The target is a deoxycytidylate deaminase from an unclassified Caudoviricetes phage: MTHGRDRADWRTVWLGVAQSVAMRSSCLRDQVGAVLVVNDYWTFVGYNGPRSGRPNCDIGGCPRGLLTAEQLPHGARFEGAGLCEAVHAEINAVMKYLRYHRQVTPDVMLYTTREPCEKCWDELIELGFMRDQVIWSN

The starting design is a 92-residue minibinder: SMSPKRRKALQQMLAATVIVLNDDPSEASIDELVRLIREGNFYDAFVEVAENQFRALEEPAKSKDGEVSELAKERLAEYKAIFNRVEAKLNQ

Predicted structure:
Amino acid sequence: MTHGRDRADWRTVWLGVAQSVAMRSSCLRDQVGAVLVVNDYWTFVGYNGPRSGRPNCDIGGCPRGLLTAEQLPHGARFEGAGLCEAVHAEINAVMKYLRYHRQVTPDVMLYTTREPCEKCWDELIELGFMRDQVIWSN
Amino acid sequence: SMSPKRRKALQQMLAATVIVLNDDPSEASIDELVRLIREGNFYDAFVEVAENQFRALEEPAKSKDGEVSELAKERLAEYKAIFNRVEAKLNQ
């Protein structure tokens, strides 16, 4: 029986879920999705949205810190909308998680449809990710 | 080990669950999720996923940081309300 290997199938499933989440993006250039999973649980999603231009990764801020009051009005649920870059997908998912958790722990995995750019990698590492906690599809 | 067809159906149901819970709990999204659960016989998988989302918020809900605990309790209540809406439709 092959039951010991069925857990690897779940990681393939998570990448497939990230791709499905990417389809929620209205960005015509890059549709990027991300799923943050805690200890094999679903917890948070992010995708680049239609309301932002291309956010850059070079400022090191969180998605909320990158948005003007016009782009993210007080009280609005802006999660997954208004962003058009992969960094916003990954950072959006991570920032949702960090609202409730004080730090990224070793049991956190981030699945994304595109490799984070160099500056997004720097931000993820500063937020507490190890490189083996981020998985992306080809 | 799942067949490719069943794996794809599971991925679709999981994506619909994630969308309903974390992005868009609209009637249309919930109806799509209910359809996918029924067609794939994924009720047990859906319940497990939803309960894992509840569990993920339990420790934050007990946080001594009042801002964290208040947000976590609010989010947990939202998840449970959405779960109840989905269950109600599954029982129709």

The site spans a target helix running through Val13, Gly16, Val17 and Arg24, a strand from Tyr41 to Tyr47, and a second helix carrying Lys96 and Tyr100, with Arg102 in the loop beyond. The binder meets it mainly with helices 1, 3 and 4. However plausible they look, all the structures and binding effects here are computed, not measured. Each candidate is compared with the parent, meaning the best design so far.

## Candidate 1: A56G

This mutation gives a large predicted gain and becomes the parent. Ala56, in binder helix 3, has no steady target contact, and Gly56 only grazes target Tyr41 and Trp42. Removing the methyl group probably lets the helix settle more comfortably against the strand.

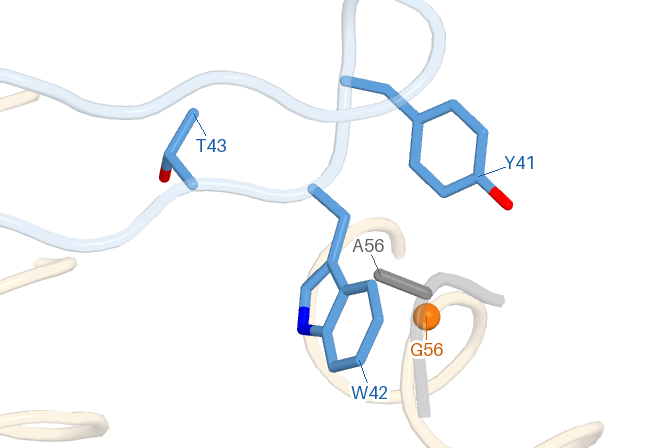
A56G beside target Tyr41, Trp42 and Thr43, with the old side chain gray, the new residue orange and the target blue. These views use one predicted model apiece and draw its polar contacts as dashes; the text follows the consensus of the predictions, so the two can differ.

## Candidate 2: Q53L

The result is a large predicted loss. Gln53, also in binder helix 3, hydrogen-bonds to the target backbone at Tyr41 and Thr43, and to the Thr43 side chain. Leucine rests against Trp42 and Thr43, but its side chain cannot make those bonds, which likely leaves polar groups on the strand unsatisfied.

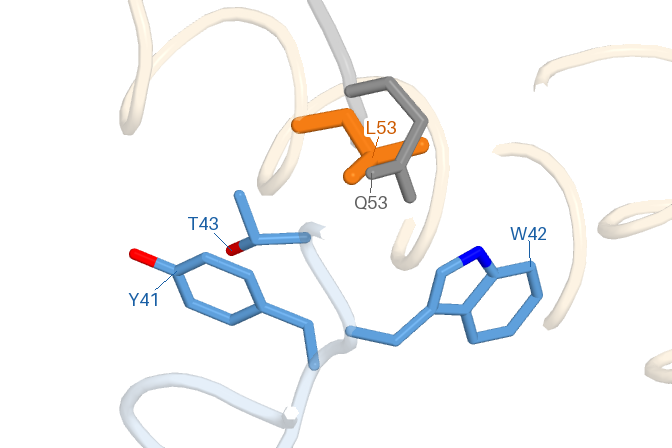
Q53L with target Tyr41, Trp42 and Thr43.

## Candidate 3: D24A

Alanine here brings a predicted loss. Binder Asp24, in the loop after helix 1, forms a salt bridge with target Arg24, whereas Ala24 has no lasting contact. The missing charge pair is the simplest explanation.

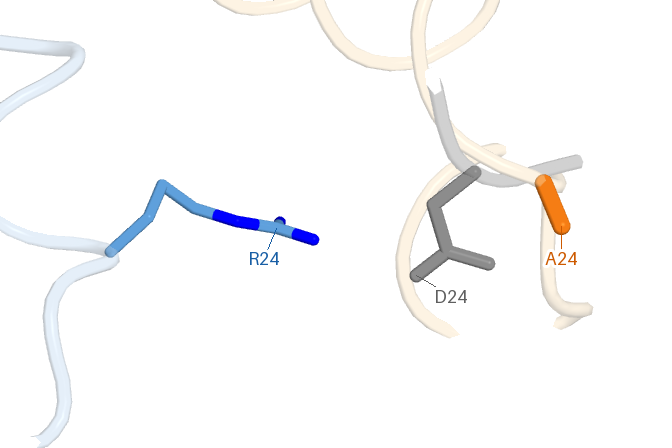
D24A with target Arg24.

## Candidate 4: R55L

R55L comes out as a predicted loss. Both arginine and leucine at this helix 3 position lie against target Tyr41, so the local contacts don't explain the difference.

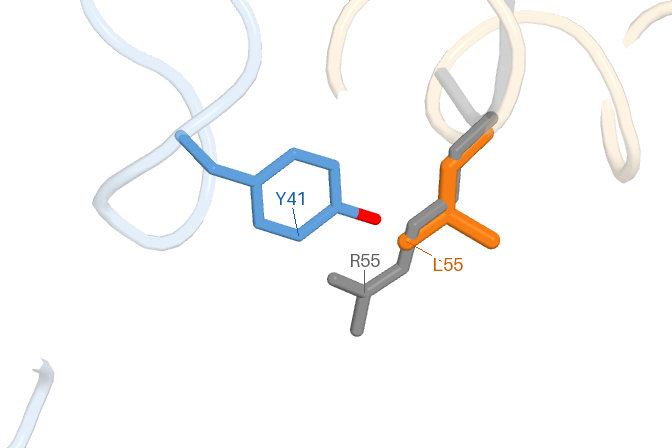
R55L beside target Tyr41.

## Candidate 5: E67K

Reversing this charge produces a predicted loss. Glu67, in binder helix 4, pairs with target Arg102, while lysine finds no steady partner. No other contacts change, which points to the broken salt bridge, perhaps with some added repulsion.

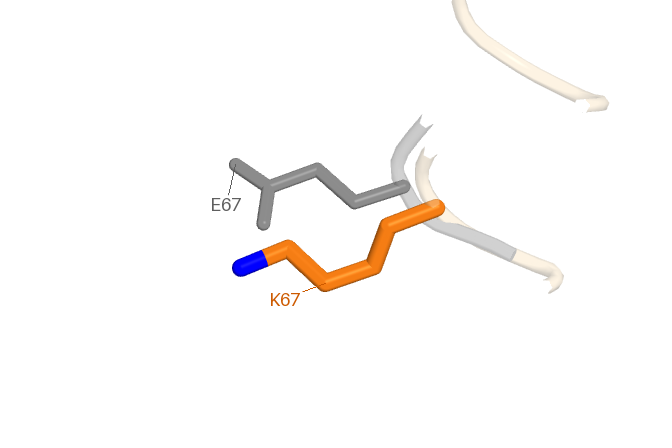
E67K, with the old binder laid onto the new pose and no target residue close enough to draw.

## Candidate 6: R55F+P60N

Together these helix 3 mutations cause a large predicted loss. Phe55 keeps the contact with target Tyr41. Binder Pro60 touches both Trp42 and Tyr100 on the target, but Asn60 retains only Trp42. That lost aromatic contact may matter, though the two mutations cannot be separated here.

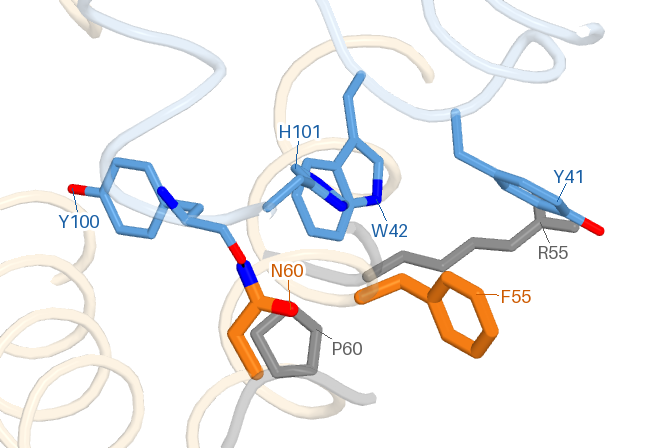
R55F+P60N with target Tyr41, Trp42, Tyr100 and His101.

## Candidate 7: G56I

A large predicted loss follows. Where glycine just brushes target Tyr41 and Trp42, isoleucine presses on Thr43, and the binder's pose shifts. Since glycine outranks both alanine and isoleucine, there seems to be little room for a side chain here.

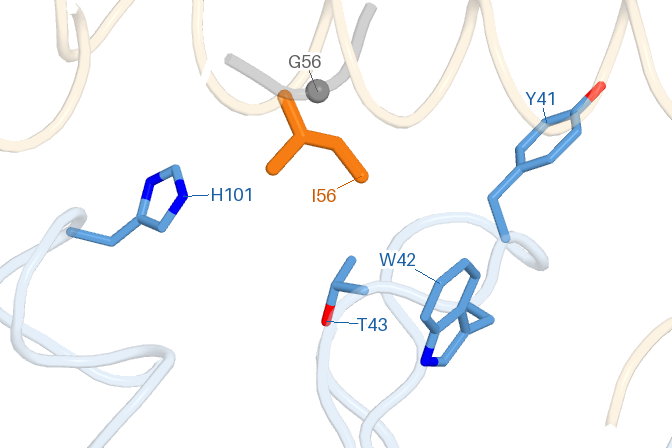
G56I among target Tyr41, Trp42, Thr43 and His101.

## Candidate 8: D23W

Tryptophan leads to a large predicted loss. Asp23, at the end of binder helix 1, makes a salt bridge with target Lys96, and Trp23 trades it for packing against Tyr47. The added ring apparently cannot make up for the charge, and its bulk may also disturb the helix's fit.

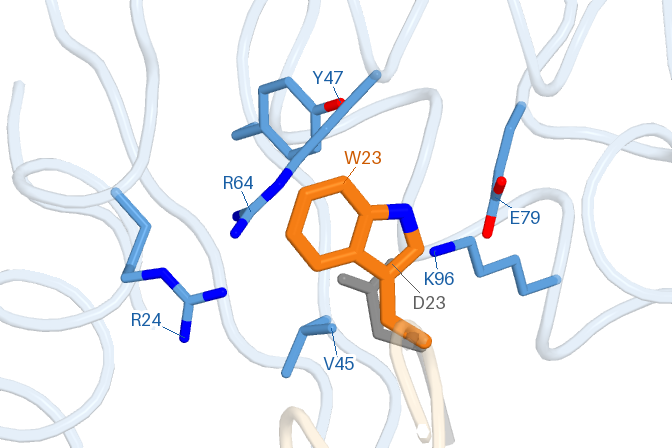
D23W, with the old binder laid onto the new pose, near target residues including Arg24, Tyr47 and Lys96.

## Candidate 9: N22D+R55V

This pair yields a predicted loss. In binder helix 1, Asn22 hydrogen-bonds to the backbone of target Thr43 and touches Phe44. Asp22 instead bonds to the Val45 backbone and forms a salt bridge with Lys96, while binder Val55 stays on target Tyr41. Either mutation could be responsible, and a new salt bridge clearly doesn't guarantee a predicted gain.

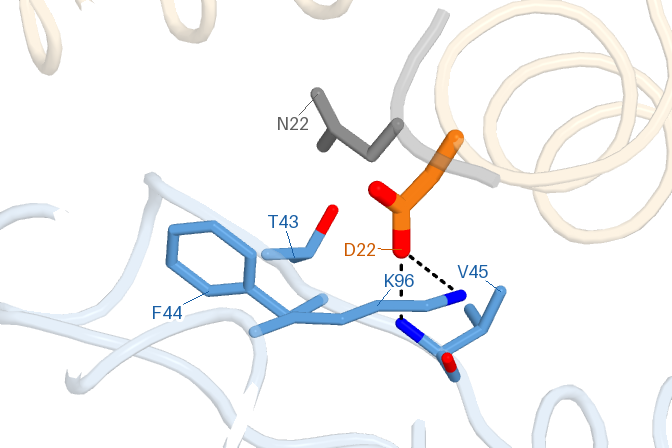
N22D with target Thr43, Phe44, Val45 and Lys96.

## Candidate 10: P60Q

The outcome is a predicted loss. Like asparagine earlier, glutamine keeps target Trp42 but gives up Tyr100. Both variants fit the idea that proline's compact, nonpolar ring suits the space between these aromatics better than a polar amide does.

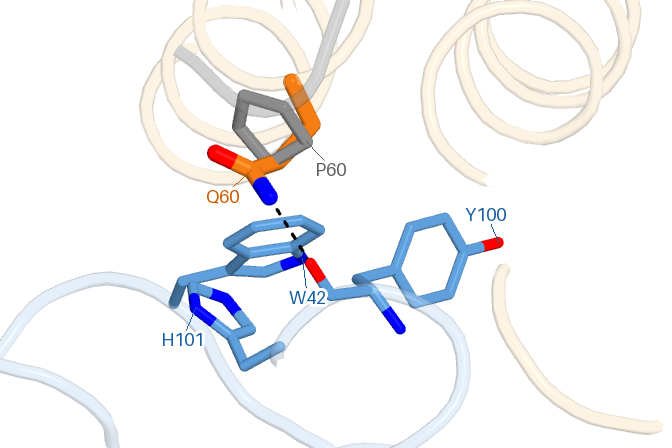
P60Q with target Trp42, Tyr100 and His101.

## Candidate 11: Q11F

Q11F delivers a predicted gain and joins A56G in the parent. Gln11, in binder helix 1, hydrogen-bonds to the backbone of target Val13 and touches Gly16 and Val17. Phenylalanine gives up the bond but covers Thr12, Val13, Gly16 and Val17. A glycine leaves a shallow hollow in a helix surface, and with valines beside it, this one probably suits a flat hydrophobic ring.

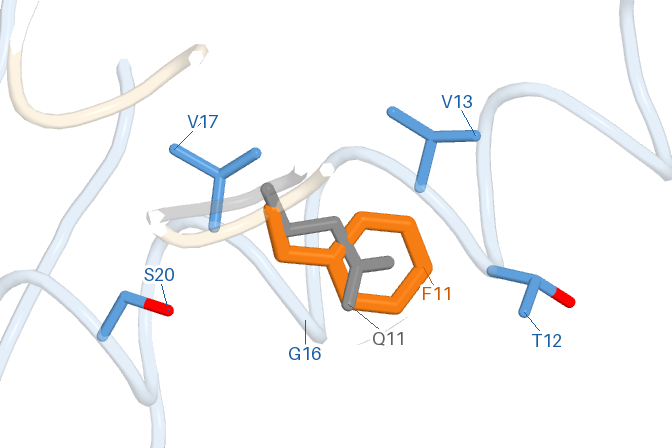
Q11F against target Thr12, Val13, Gly16, Val17 and Ser20.

## Candidate 12: Q53L

On the parent carrying Phe11, this mutation again shows a large predicted loss. Binder Gln53's hydrogen bond to the target Thr43 backbone gives way to leucine packing on Trp42 and Thr43. The same result in two backgrounds strengthens the case for a hydrogen-bonding side chain here.

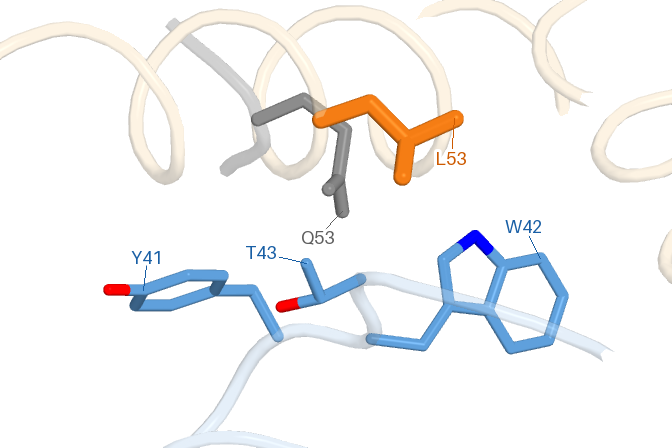
Q53L beside target Tyr41, Trp42 and Thr43.

## Candidate 13: N52V

Valine at this position gives a large predicted loss. Old and new side chains both sit against target Tyr41, so the contacts offer no explanation. One possibility is that a beta-branched residue fits poorly in this part of binder helix 3.

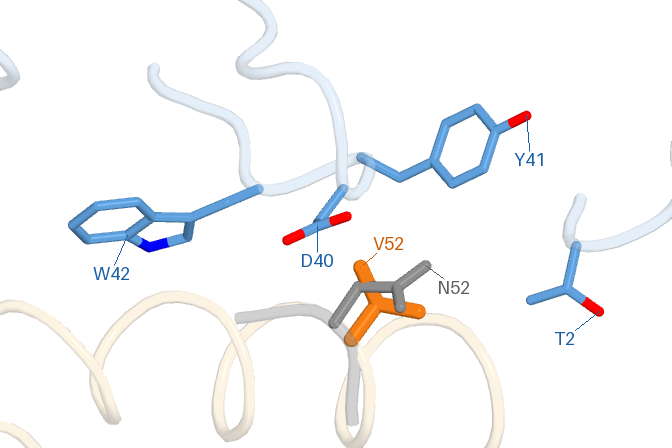
N52V with target Thr2, Asp40, Tyr41 and Trp42.

## Candidate 14: V49L+R75T

The combination earns a predicted gain, and both mutations carry forward. In binder helix 3, Val49 has no steady target contact, while Leu49 just reaches target Trp14. In helix 4, Thr75 keeps arginine's packing against target Tyr100 and adds a hydrogen bond to it. Binder Asn22 also picks up contacts with target Phe44 and Val45. Neither mutation is tested alone, so the credit belongs to the pair.

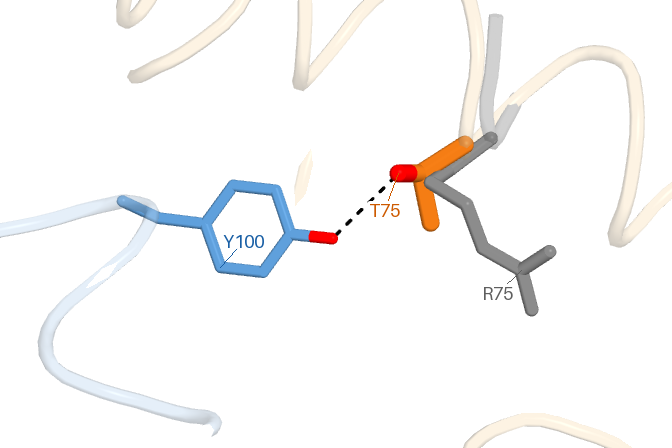
R75T beside target Tyr100.

## Candidate 15: V68D

V68D registers as a predicted loss. Val68, in binder helix 4, nestles against target Tyr100 and Arg102. Aspartate holds neither and forms no salt bridge with the arginine, while binder Pro60 also loses touch with Tyr100. The position appears to need nonpolar packing.

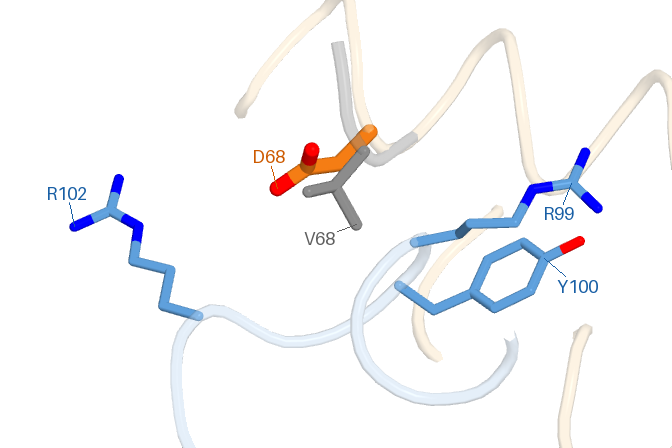
V68D with target Arg99, Tyr100 and Arg102.

## Candidate 16: V18E+E32D

Predicted binding is essentially unchanged, so the parent stays. Val18, in binder helix 1, contacts target Thr43, Phe44 and Val45, whereas Glu18 keeps Val45 and hydrogen-bonds to Thr43. In helix 2, shortening Glu32 to aspartate removes a glancing contact with target Arg24. The effects may each be small, or they may cancel.

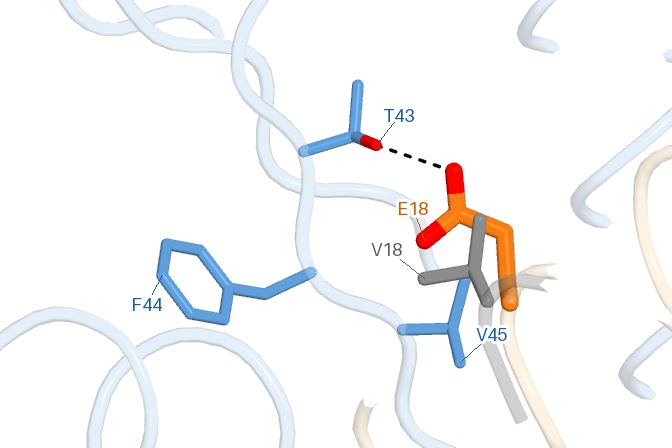
V18E with target Thr43, Phe44 and Val45.

## The best design and what the target wants

Candidate 14 ranks highest, carrying Q11F+V49L+A56G+R75T for a large predicted gain over the start: SMSPKRRKALFQMLAATVIVLNDDPSEASIDELVRLIREGNFYDAFVELAENQFRGLEEPAKSKDGEVSELAKETLAEYKAIFNRVEAKLNQ

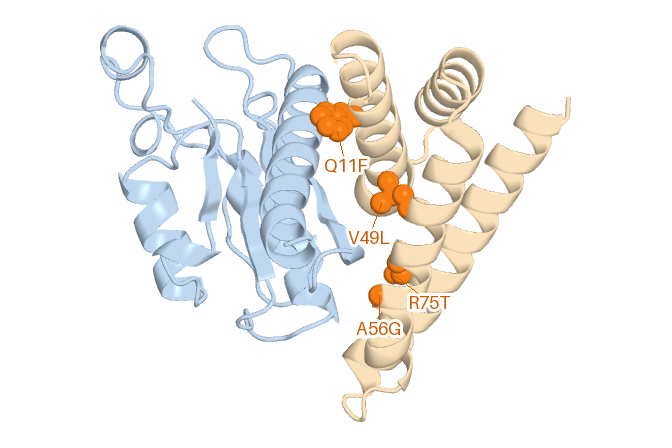
The final complex, with the target pale blue, the binder pale orange and side chains that differ from the start as orange spheres.

Along the target strand, the predictions favor a close, hydrogen-bonded fit from binder helix 3: glycine at 56, glutamine at 53 to bond with the backbone, and Asn52 and Arg55 kept beside target Tyr41. On the target helix around Gly16, they favor an aromatic ring at binder position 11.

Around target Tyr100, the modelled preference is for compact nonpolar residues, namely binder Pro60 and Val68. Thr75 adds a hydrogen bond there, though it is supported only in combination with Leu49. The predictions also favor acidic residues facing the target's basic ones, with binder Asp23, Asp24 and Glu67 pairing with target Lys96, Arg24 and Arg102, respectively.

They argue against adding bulk at binder position 56, removing or reversing those acidic charges, putting polar side chains at 60 or 68, and swapping the polar residues at 52, 53 or 55 for hydrophobic ones.